Student: The target is the N-terminal region of a disulfide bond isomerase protein from Cyanophyceae: MNTKVLSIELTEVTGLFKVMVSIGENCHEFTMTAETDKMGDRQVHLINGDEKFWELFKFNQHLAQGLYNLTAKAYNGEAIEVPQDIGQFYADLPRNLVS

The starting binder is a nanobody, numbered sequentially along its chain: EVQLVESGGGLVQAGGSLRLSCVASGINLEENTMAWYRQPPGNERDWVATINGDVIAYADSVKGRFTVSRDNAKNTLYLQMNSLEPEDTATYYCWDLNSQIWGQGTLVTVSS

Folding the sequences together gives this model.
């Protein structure tokens, strides 16, 4: 199913964003958070999502990565082009879970 | 050829710590999206964390306890696991998005 980011909106809480996506014909709304952290001497963005984000995308990390990157851009004050296609959604787990 | 080799698993008591390693060859870890997954005994594989460049994400169940890092000179991805709980018992896998390659896994057993 095709997945598009429809919006990433600032909220009153710094680093908290309201995100809307479409997966096929269905729209989903969730929140994502961004904060600055460190990995050794490097500054990094720690990005997370709420429970709904996790339930939707935990097995579609190729799509989640698109959302992580866009959320980091929004956190930095960079312009975000929406709507934006971020790829195909797969409902099934990778087949290497078969014992 | 892309290879990912996990290590550092073992038996640990609840509240303990372990550090997992994933040594990569055939790819540059800094340029790729890498992830940690885990598969508890008798259950489906579950996402743990993802890193790409300077962007990191964690599953809620591990946030604050697990830390992903990498050593670009050694082309190695790490998972530092603190405050381990019996529910963390699983085989842990390193994964590369671009190649779709999994490592062989390393078993972590957390006893109560």
């Amino acid at each position: 199913m095709n997945t598009k980011v429809l919006s990433i909106e600032l909220t009153e809480v710094t680093g908290l964003f309201k995100v809307m996506v479409s997966i096929g014909e269905n729209c989903h709304e969730f929140t994502m958070t961004a904060e600055t952290d460190k990995m050794g001497d490097r500054q990094v963005h720690l990005i997370n999502g709420d429970e709904k984000f996790w339930e939707l995308f935990k097995f579609n990390q190729h799509l989640a990565q698109g959302l992580y990157n866009l959320t980091a851009k929004a956190y930095n004050g960079e312009a975000i082009e929406v709507p934006q296609d971020i790829g195909q959604f797969y409902a099934d787990l990778p087949r290497n879970l078969v014992s | 050829e892309v290879q990912l080799v996990e290590s550092g698993g073992g038996l640990v008591q609840a509240g303990g710590s372990l550090r997992l390693s994933c040594v990569a060859s055939g790819i540059n870890l800094e340029e790729n999206t890498m992830a940690w997954y885990r598969q508890p005994p008798g259950n489906e594989r579950d996402w743990v964390a993802t890193i790409n460049g300077d962007v990191i994400a964690y599953a809620d169940s591990v946030k604050g306890r697990f830390t992903v890092s990498r050593d670009n000179a050694k082309n190695t991805l790490y998972l530092q696991m603190n405050s381990l709980e019996p529910e963390d018992t699983a085989t842990y896998y390193c994964w590369d998005l671009n190649s779709q390659i999994w490592g062989q896994g390393t078993l972590v057993t957390v006893s109560s």

Where is the site?

Tutor: It spans helices and strands. The target's helices supply Trp54, Gln61, His62, Gln65, Tyr68, Asn69, Ala72 and Arg95, and its strands supply Glu35, Met39 and Arg42 through Asn48. Every structure here, and every verdict on binding, is computed rather than measured. The starting nanobody has no reliable pose.

Student: Take Asn52 to Gln with Val55 to Ile, both in the binder's CDR2: gain, loss, or wash?

Tutor: A predicted gain. A defined pose emerges, with Ile55 against the target's Ile47, Tyr68 and Asn69, and Gln52 just grazing its Gln65 and Asn69. Each side chain grows by one carbon, which may help it reach the surface, but neither can take sole credit. This becomes the running best.

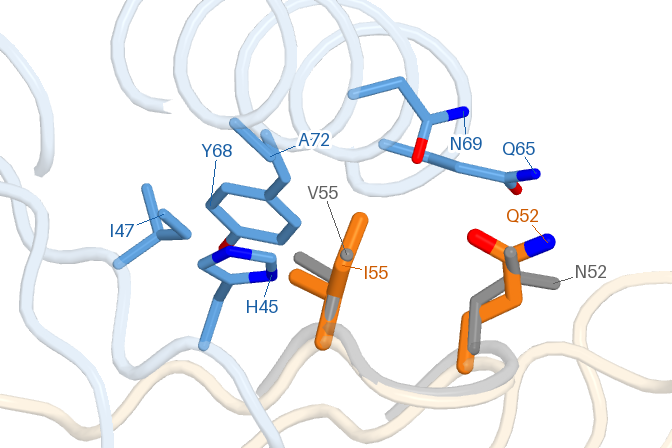
Asn52 to Gln and Val55 to Ile near the target's Ile47, Gln65, Tyr68 and Asn69, with old side chains gray, new ones orange and target residues blue. Dashes in these pictures mark polar contacts in a single prediction; the text goes by what most predictions agree on, which may be fewer bonds.

Student: Would Thr33 to Ser in CDR1, with Leu97 to Val in CDR3, disrupt binding?

Tutor: No, predicted binding looks undisturbed. Ser33 keeps a hydroxyl and, like threonine, hydrogen-bonds to and rests on the target's Gln65. Val97 meets the target's His62 as leucine does. The running best stays.

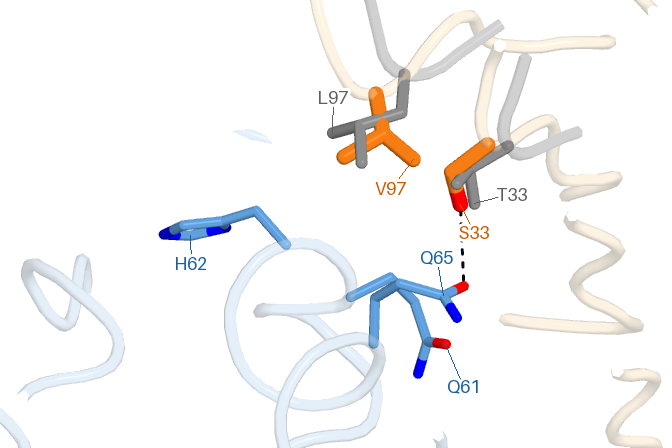
Thr33 to Ser and Leu97 to Val beside the target's Gln61, His62 and Gln65.

Student: Would you expect Thr33 to Ile with Gln52 to His to help engage the target?

Tutor: No, modelled engagement seems unaffected. Ile33 gives up the hydrogen bond to the target's Gln65 but still lies against it, and His52 now leans on Gln65 too. Either that bond matters little or the new packing offsets it. Neither substitution is kept.

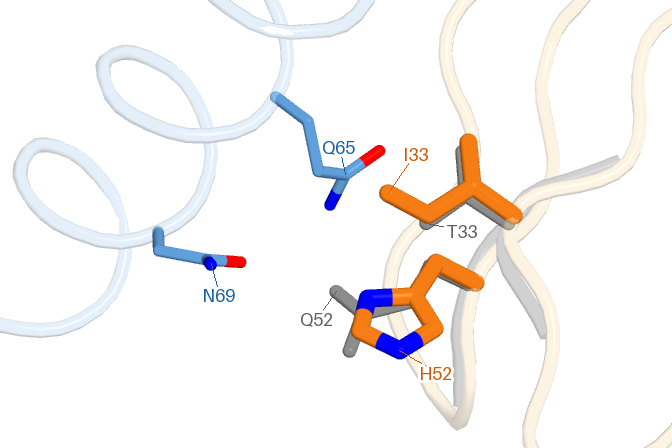
Thr33 to Ile and Gln52 to His beside the target's Gln65 and Asn69.

Student: How would you label Thr50 to Leu with Ile56 to Thr, both in CDR2: gain, loss, or neutral?

Tutor: A predicted loss, with no reliable pose. In the running best, Thr50 hydrogen-bonds to the target's Gln61 and touches its Tyr68. Ile56 covers the target's Val44 and Leu46 while pairing backbone to backbone with His45 and Ile47. Leucine removes a polar group and threonine shrinks a hydrophobic one, so either could be responsible.

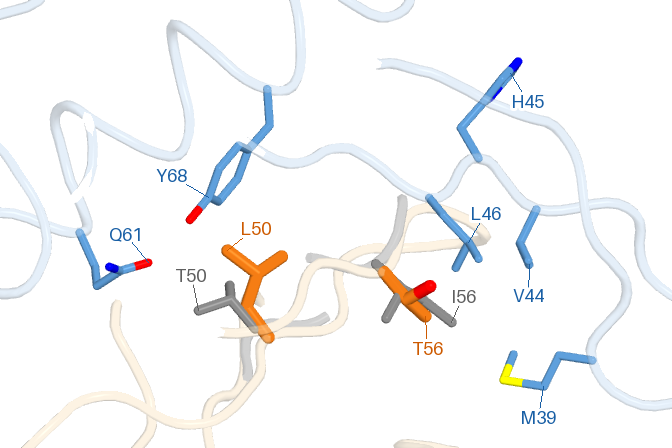
Thr50 to Leu and Ile56 to Thr, laid onto the earlier design's pose, near the target's Val44, Leu46, Gln61 and Tyr68.

Student: A quick check on Ala57 to Tyr with Trp95 to Tyr: gain, loss, or wash?

Tutor: A large predicted loss, and the pose becomes uncertain. Ala57 in CDR2 sits against the target's Tyr68, where a ring may not fit. Trp95 in CDR3 lies on the target's Gln61, and tyrosine offers less surface. The two effects can't be separated.

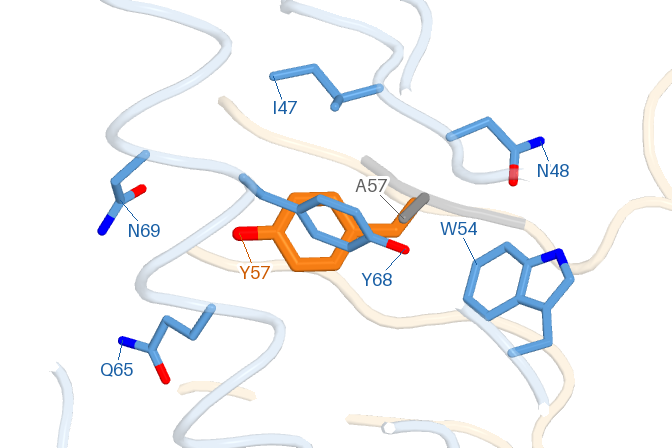
Ala57 to Tyr among the target's Ile47, Asn48, Trp54 and Tyr68.

Student: Would Ile55 to Tyr alone disrupt binding?

Tutor: Yes, binding is predicted to suffer, and no dependable pose remains. Ile55 nestles among the target's Ile47, Tyr68 and Asn69, where strand meets helix. A long, rigid ring is probably too bulky there.

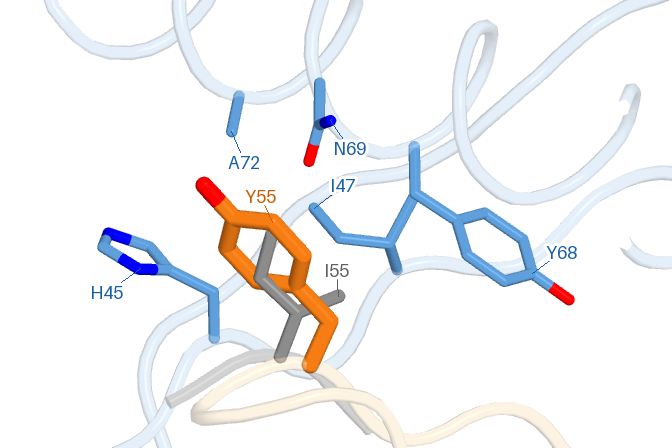
Ile55 to Tyr near the target's Ile47, Tyr68, Asn69 and Ala72.

Student: Should Thr33 to Glu with Tyr58 to Phe help the binder engage?

Tutor: No, it should hinder engagement badly, and the model finds no settled pose. Glu33 brings a charge to the spot facing the target's Gln65. Tyr58 in CDR2 rests on the target's Leu46 and makes a backbone hydrogen bond with Asn48. Phenylalanine keeps the ring and drops only the hydroxyl, so I suspect the glutamate, though neither is isolated.

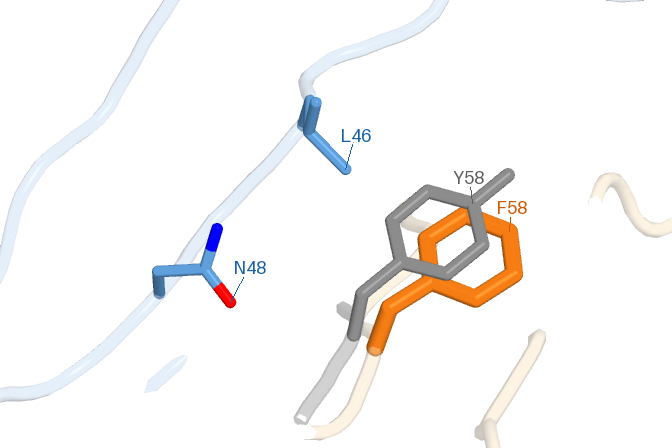
Tyr58 to Phe beside the target's Leu46 and Asn48.

Student: Is Tyr58 to Ile with Ser99 to Leu a gain, a loss, or neutral?

Tutor: A large computed loss, without a trustworthy pose. Isoleucine replaces the flat ring lying on the target's Leu46 with a branched chain. Ser99 in CDR3 has no lasting target contact, though leucine could alter its loop. Both designs that replace Tyr58 fare badly, but each carries a second substitution.

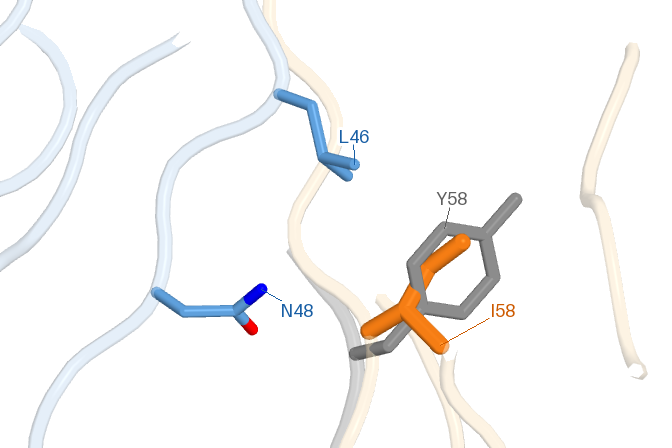
Tyr58 to Ile beside the target's Leu46 and Asn48.

Student: And Thr33 to Asn by itself: gain, loss, or wash?

Tutor: A predicted loss, with the pose unresolved. Threonine touches and hydrogen-bonds to the target's Gln65, yet designs with serine or isoleucine here hold up, so neither size nor a lost hydroxyl is a sufficient explanation. The amide may suit the local geometry poorly, but the contacts don't settle it.

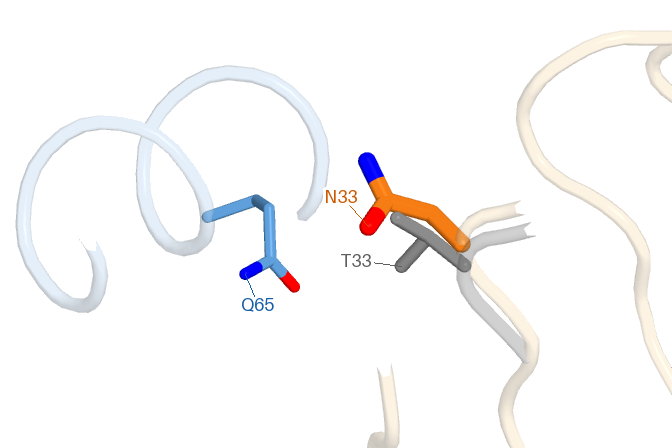
Thr33 to Asn beside the target's Gln65.

Student: Would Asp54 to Phe with Ile56 to Trp disrupt binding?

Tutor: Yes, predicted binding drops and no clear pose survives. Asp54 in CDR2 forms a salt bridge with the target's Arg42, touches Val44 and pairs with the backbone of His45. Phenylalanine removes that charge, while tryptophan may crowd the strand where Ile56 fits.

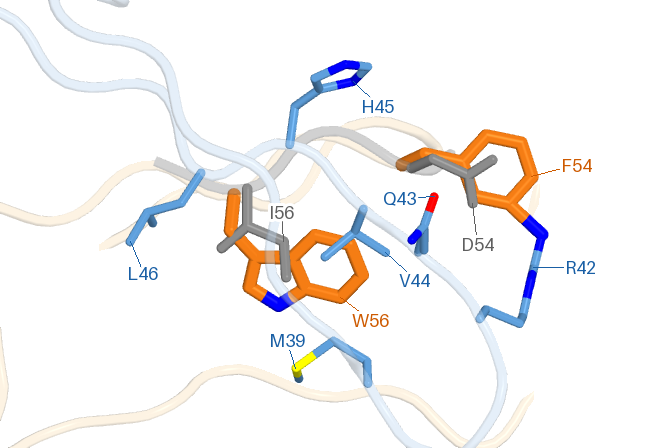
Asp54 to Phe and Ile56 to Trp along the target's Arg42, Val44, His45 and Leu46.

Student: Would you expect Thr50 to Gln to help?

Tutor: Yes, it should help a great deal. Position 50 trades its contacts with the target's Gln61 and Tyr68 for a hydrogen bond to Gln65, and the binder's Gln52 gains one to the target's Asn69. Meanwhile the binder's Thr33 loses its bond to Gln65, and its Tyr37 lets go of the target's Lys58 backbone and Phe59. The longer amide seems to settle CDR2 more favorably on the polar helix face. This is the new running best.

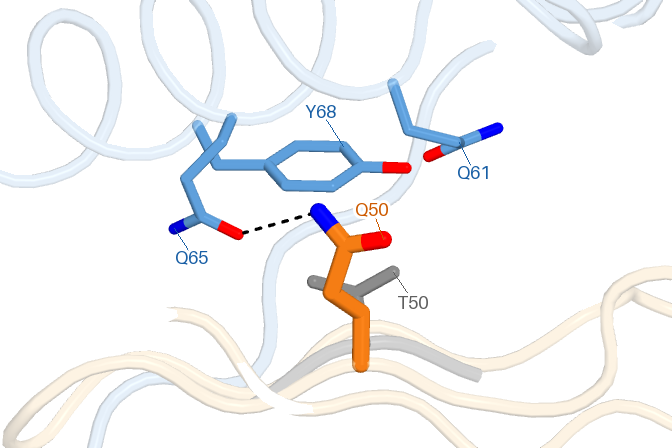
Thr50 to Gln near the target's Gln61, Gln65 and Tyr68.

Student: Which label fits Leu97 to Pro: gain, loss, or neutral?

Tutor: Loss, and a large one in the prediction. Leucine rests on the target's His62, whereas proline makes no lasting contact and may bend CDR3. The binder's Asp46 gains a salt bridge with the target's Lys58, and Gln50 now touches the target's Gln61, but these evidently don't compensate.

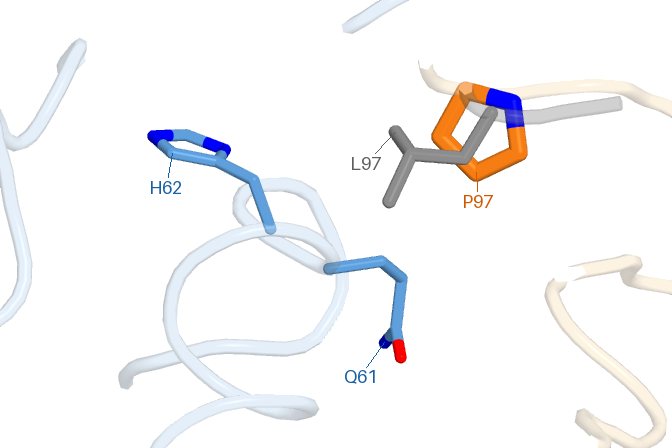
Leu97 to Pro beside the target's Gln61 and His62.

Student: What about Ile55 to Tyr with Leu97 to Val: gain, loss, or wash?

Tutor: A large predicted loss, with no convincing pose. In this running best, Ile55 contacts the target's Tyr68, Asn69 and Ala72, and Leu97 its His62. Tyr55 hurts on its own in an earlier design, while Val97 is tolerated in another, so the ring is the likelier cause.

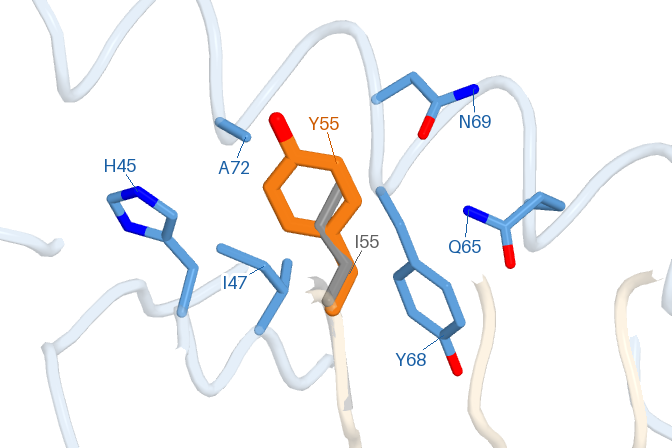
Ile55 to Tyr near the target's Tyr68, Asn69 and Ala72.

Student: Would Thr33 to Ser with Ile56 to Leu disrupt binding?

Tutor: Yes, severely, by the prediction. Ser33 keeps touching the target's Gln65 and regains the hydrogen bond. Leu56 preserves the backbone pairing and the contact with the target's Val44, but loses Leu46. Since Ser33 is tolerated earlier, I suspect position 56: isoleucine branches next to the backbone, which favors strands and may let it cover both residues.

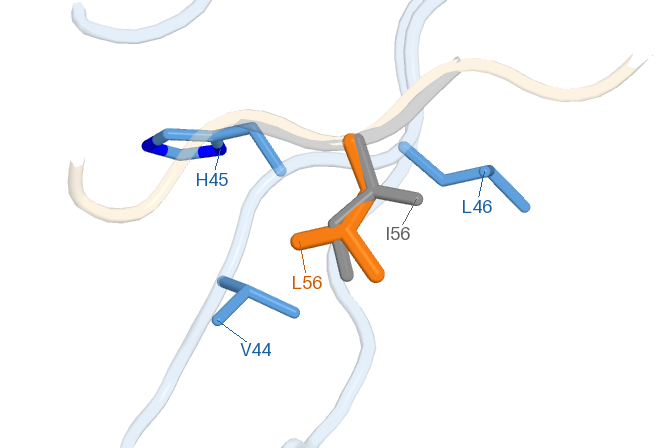
Ile56 to Leu beside the target's Val44, His45 and Leu46.

Student: Should Asp54 to Ile with Ile56 to Tyr help engagement?

Tutor: No, it should hinder it greatly. Backbone pairing persists, but Ile54, lying on the target's Val44 and His45, cannot form the salt bridge to Arg42. Tyr56 keeps Val44 and swaps Leu46 for Met39. The binder's Glu30 also loses its bridge to Arg42, and its Ile51 and Ser69 leave Met39. Backbone pairing alone appears insufficient.

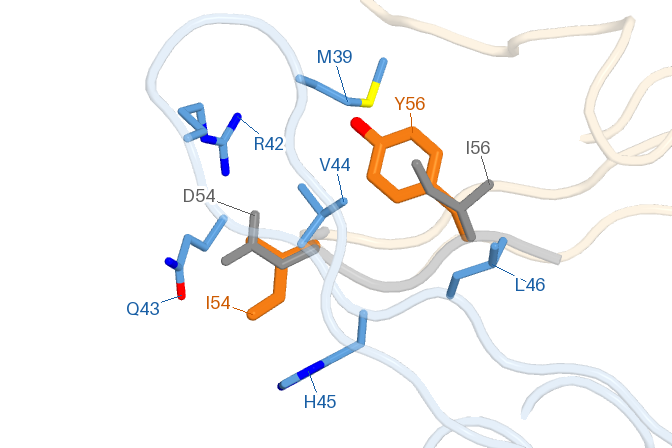
Asp54 to Ile and Ile56 to Tyr along the target's Met39, Arg42, Val44 and Leu46.

Student: How would you label Asn28 to Asp with Ile55 to Val?

Tutor: A predicted gain, and both are kept. Position 28 in CDR1 has no stable target contact before or after. Val55, the starting residue, retains the target's Tyr68 but gives up Asn69 and Ala72. The contacts don't explain the improvement, and neither substitution is isolated.

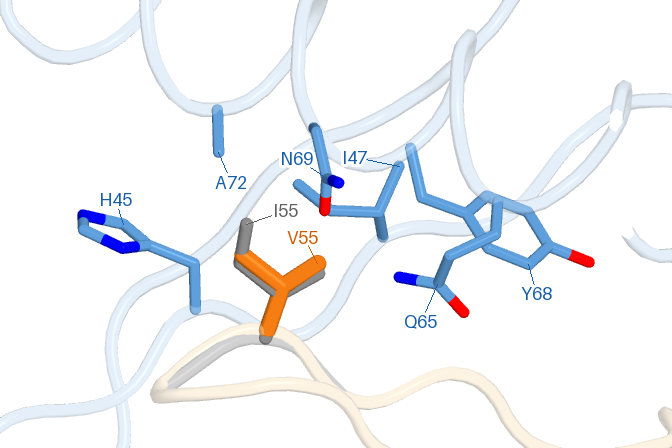
Ile55 to Val near the target's Tyr68, Asn69 and Ala72.

Student: Which design comes out best overall?

Tutor: That last one, carrying Asn28 to Asp, Thr50 to Gln and Asn52 to Gln. It has a confidently modelled interface and is predicted to bind far better than the start: EVQLVESGGGLVQAGGSLRLSCVASGIDLEENTMAWYRQPPGNERDWVAQIQGDVIAYADSVKGRFTVSRDNAKNTLYLQMNSLEPEDTATYYCWDLNSQIWGQGTLVTVSS

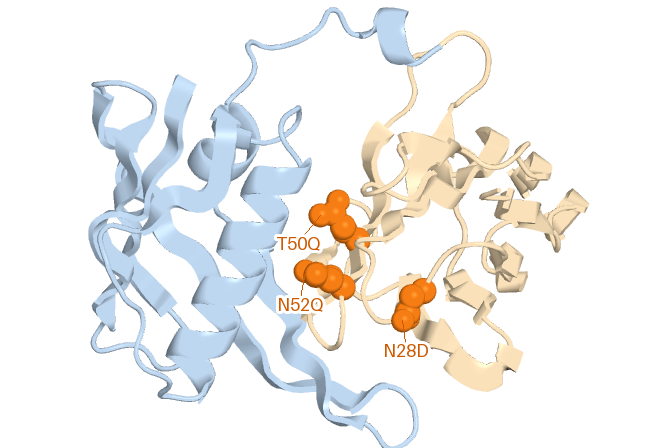
The whole final complex, with the target pale blue, the binder pale orange and side chains that differ from the start as orange spheres.

Student: So what does this target want from a binder?

Tutor: The predictions favor a CDR2 that engages both strand and helix. On the strand side, binder positions 54 and 56 pair with the backbone of the target's His45 and Ile47. An acidic Asp54 joins Glu30 at the target's Arg42, and a branched, hydrophobic Ile56 covers its Val44 and Leu46.

On the helix side, they favor glutamines at binder positions 50 and 52, hydrogen-bonding to the target's Gln65 and Asn69, with Gln50 the clearest single gain. Compact Val55 and Ala57 sit against the target's Tyr68, Thr33 against its Gln65, and Leu97 against its Gln61 and His62.

The framework adds modelled contacts that no substitution tests, including salt bridges from Glu44 to the target's Arg95 and Lys63 to its Glu35, and Trp47 lying on its Trp54 and Gln61.

The predictions argue against tyrosine at 55, asparagine at 33 and proline at 97. With less certainty, since the substitutions come in pairs, they also discourage removing the charge at 54, putting a ring at 57, or replacing Ile56 or Tyr58.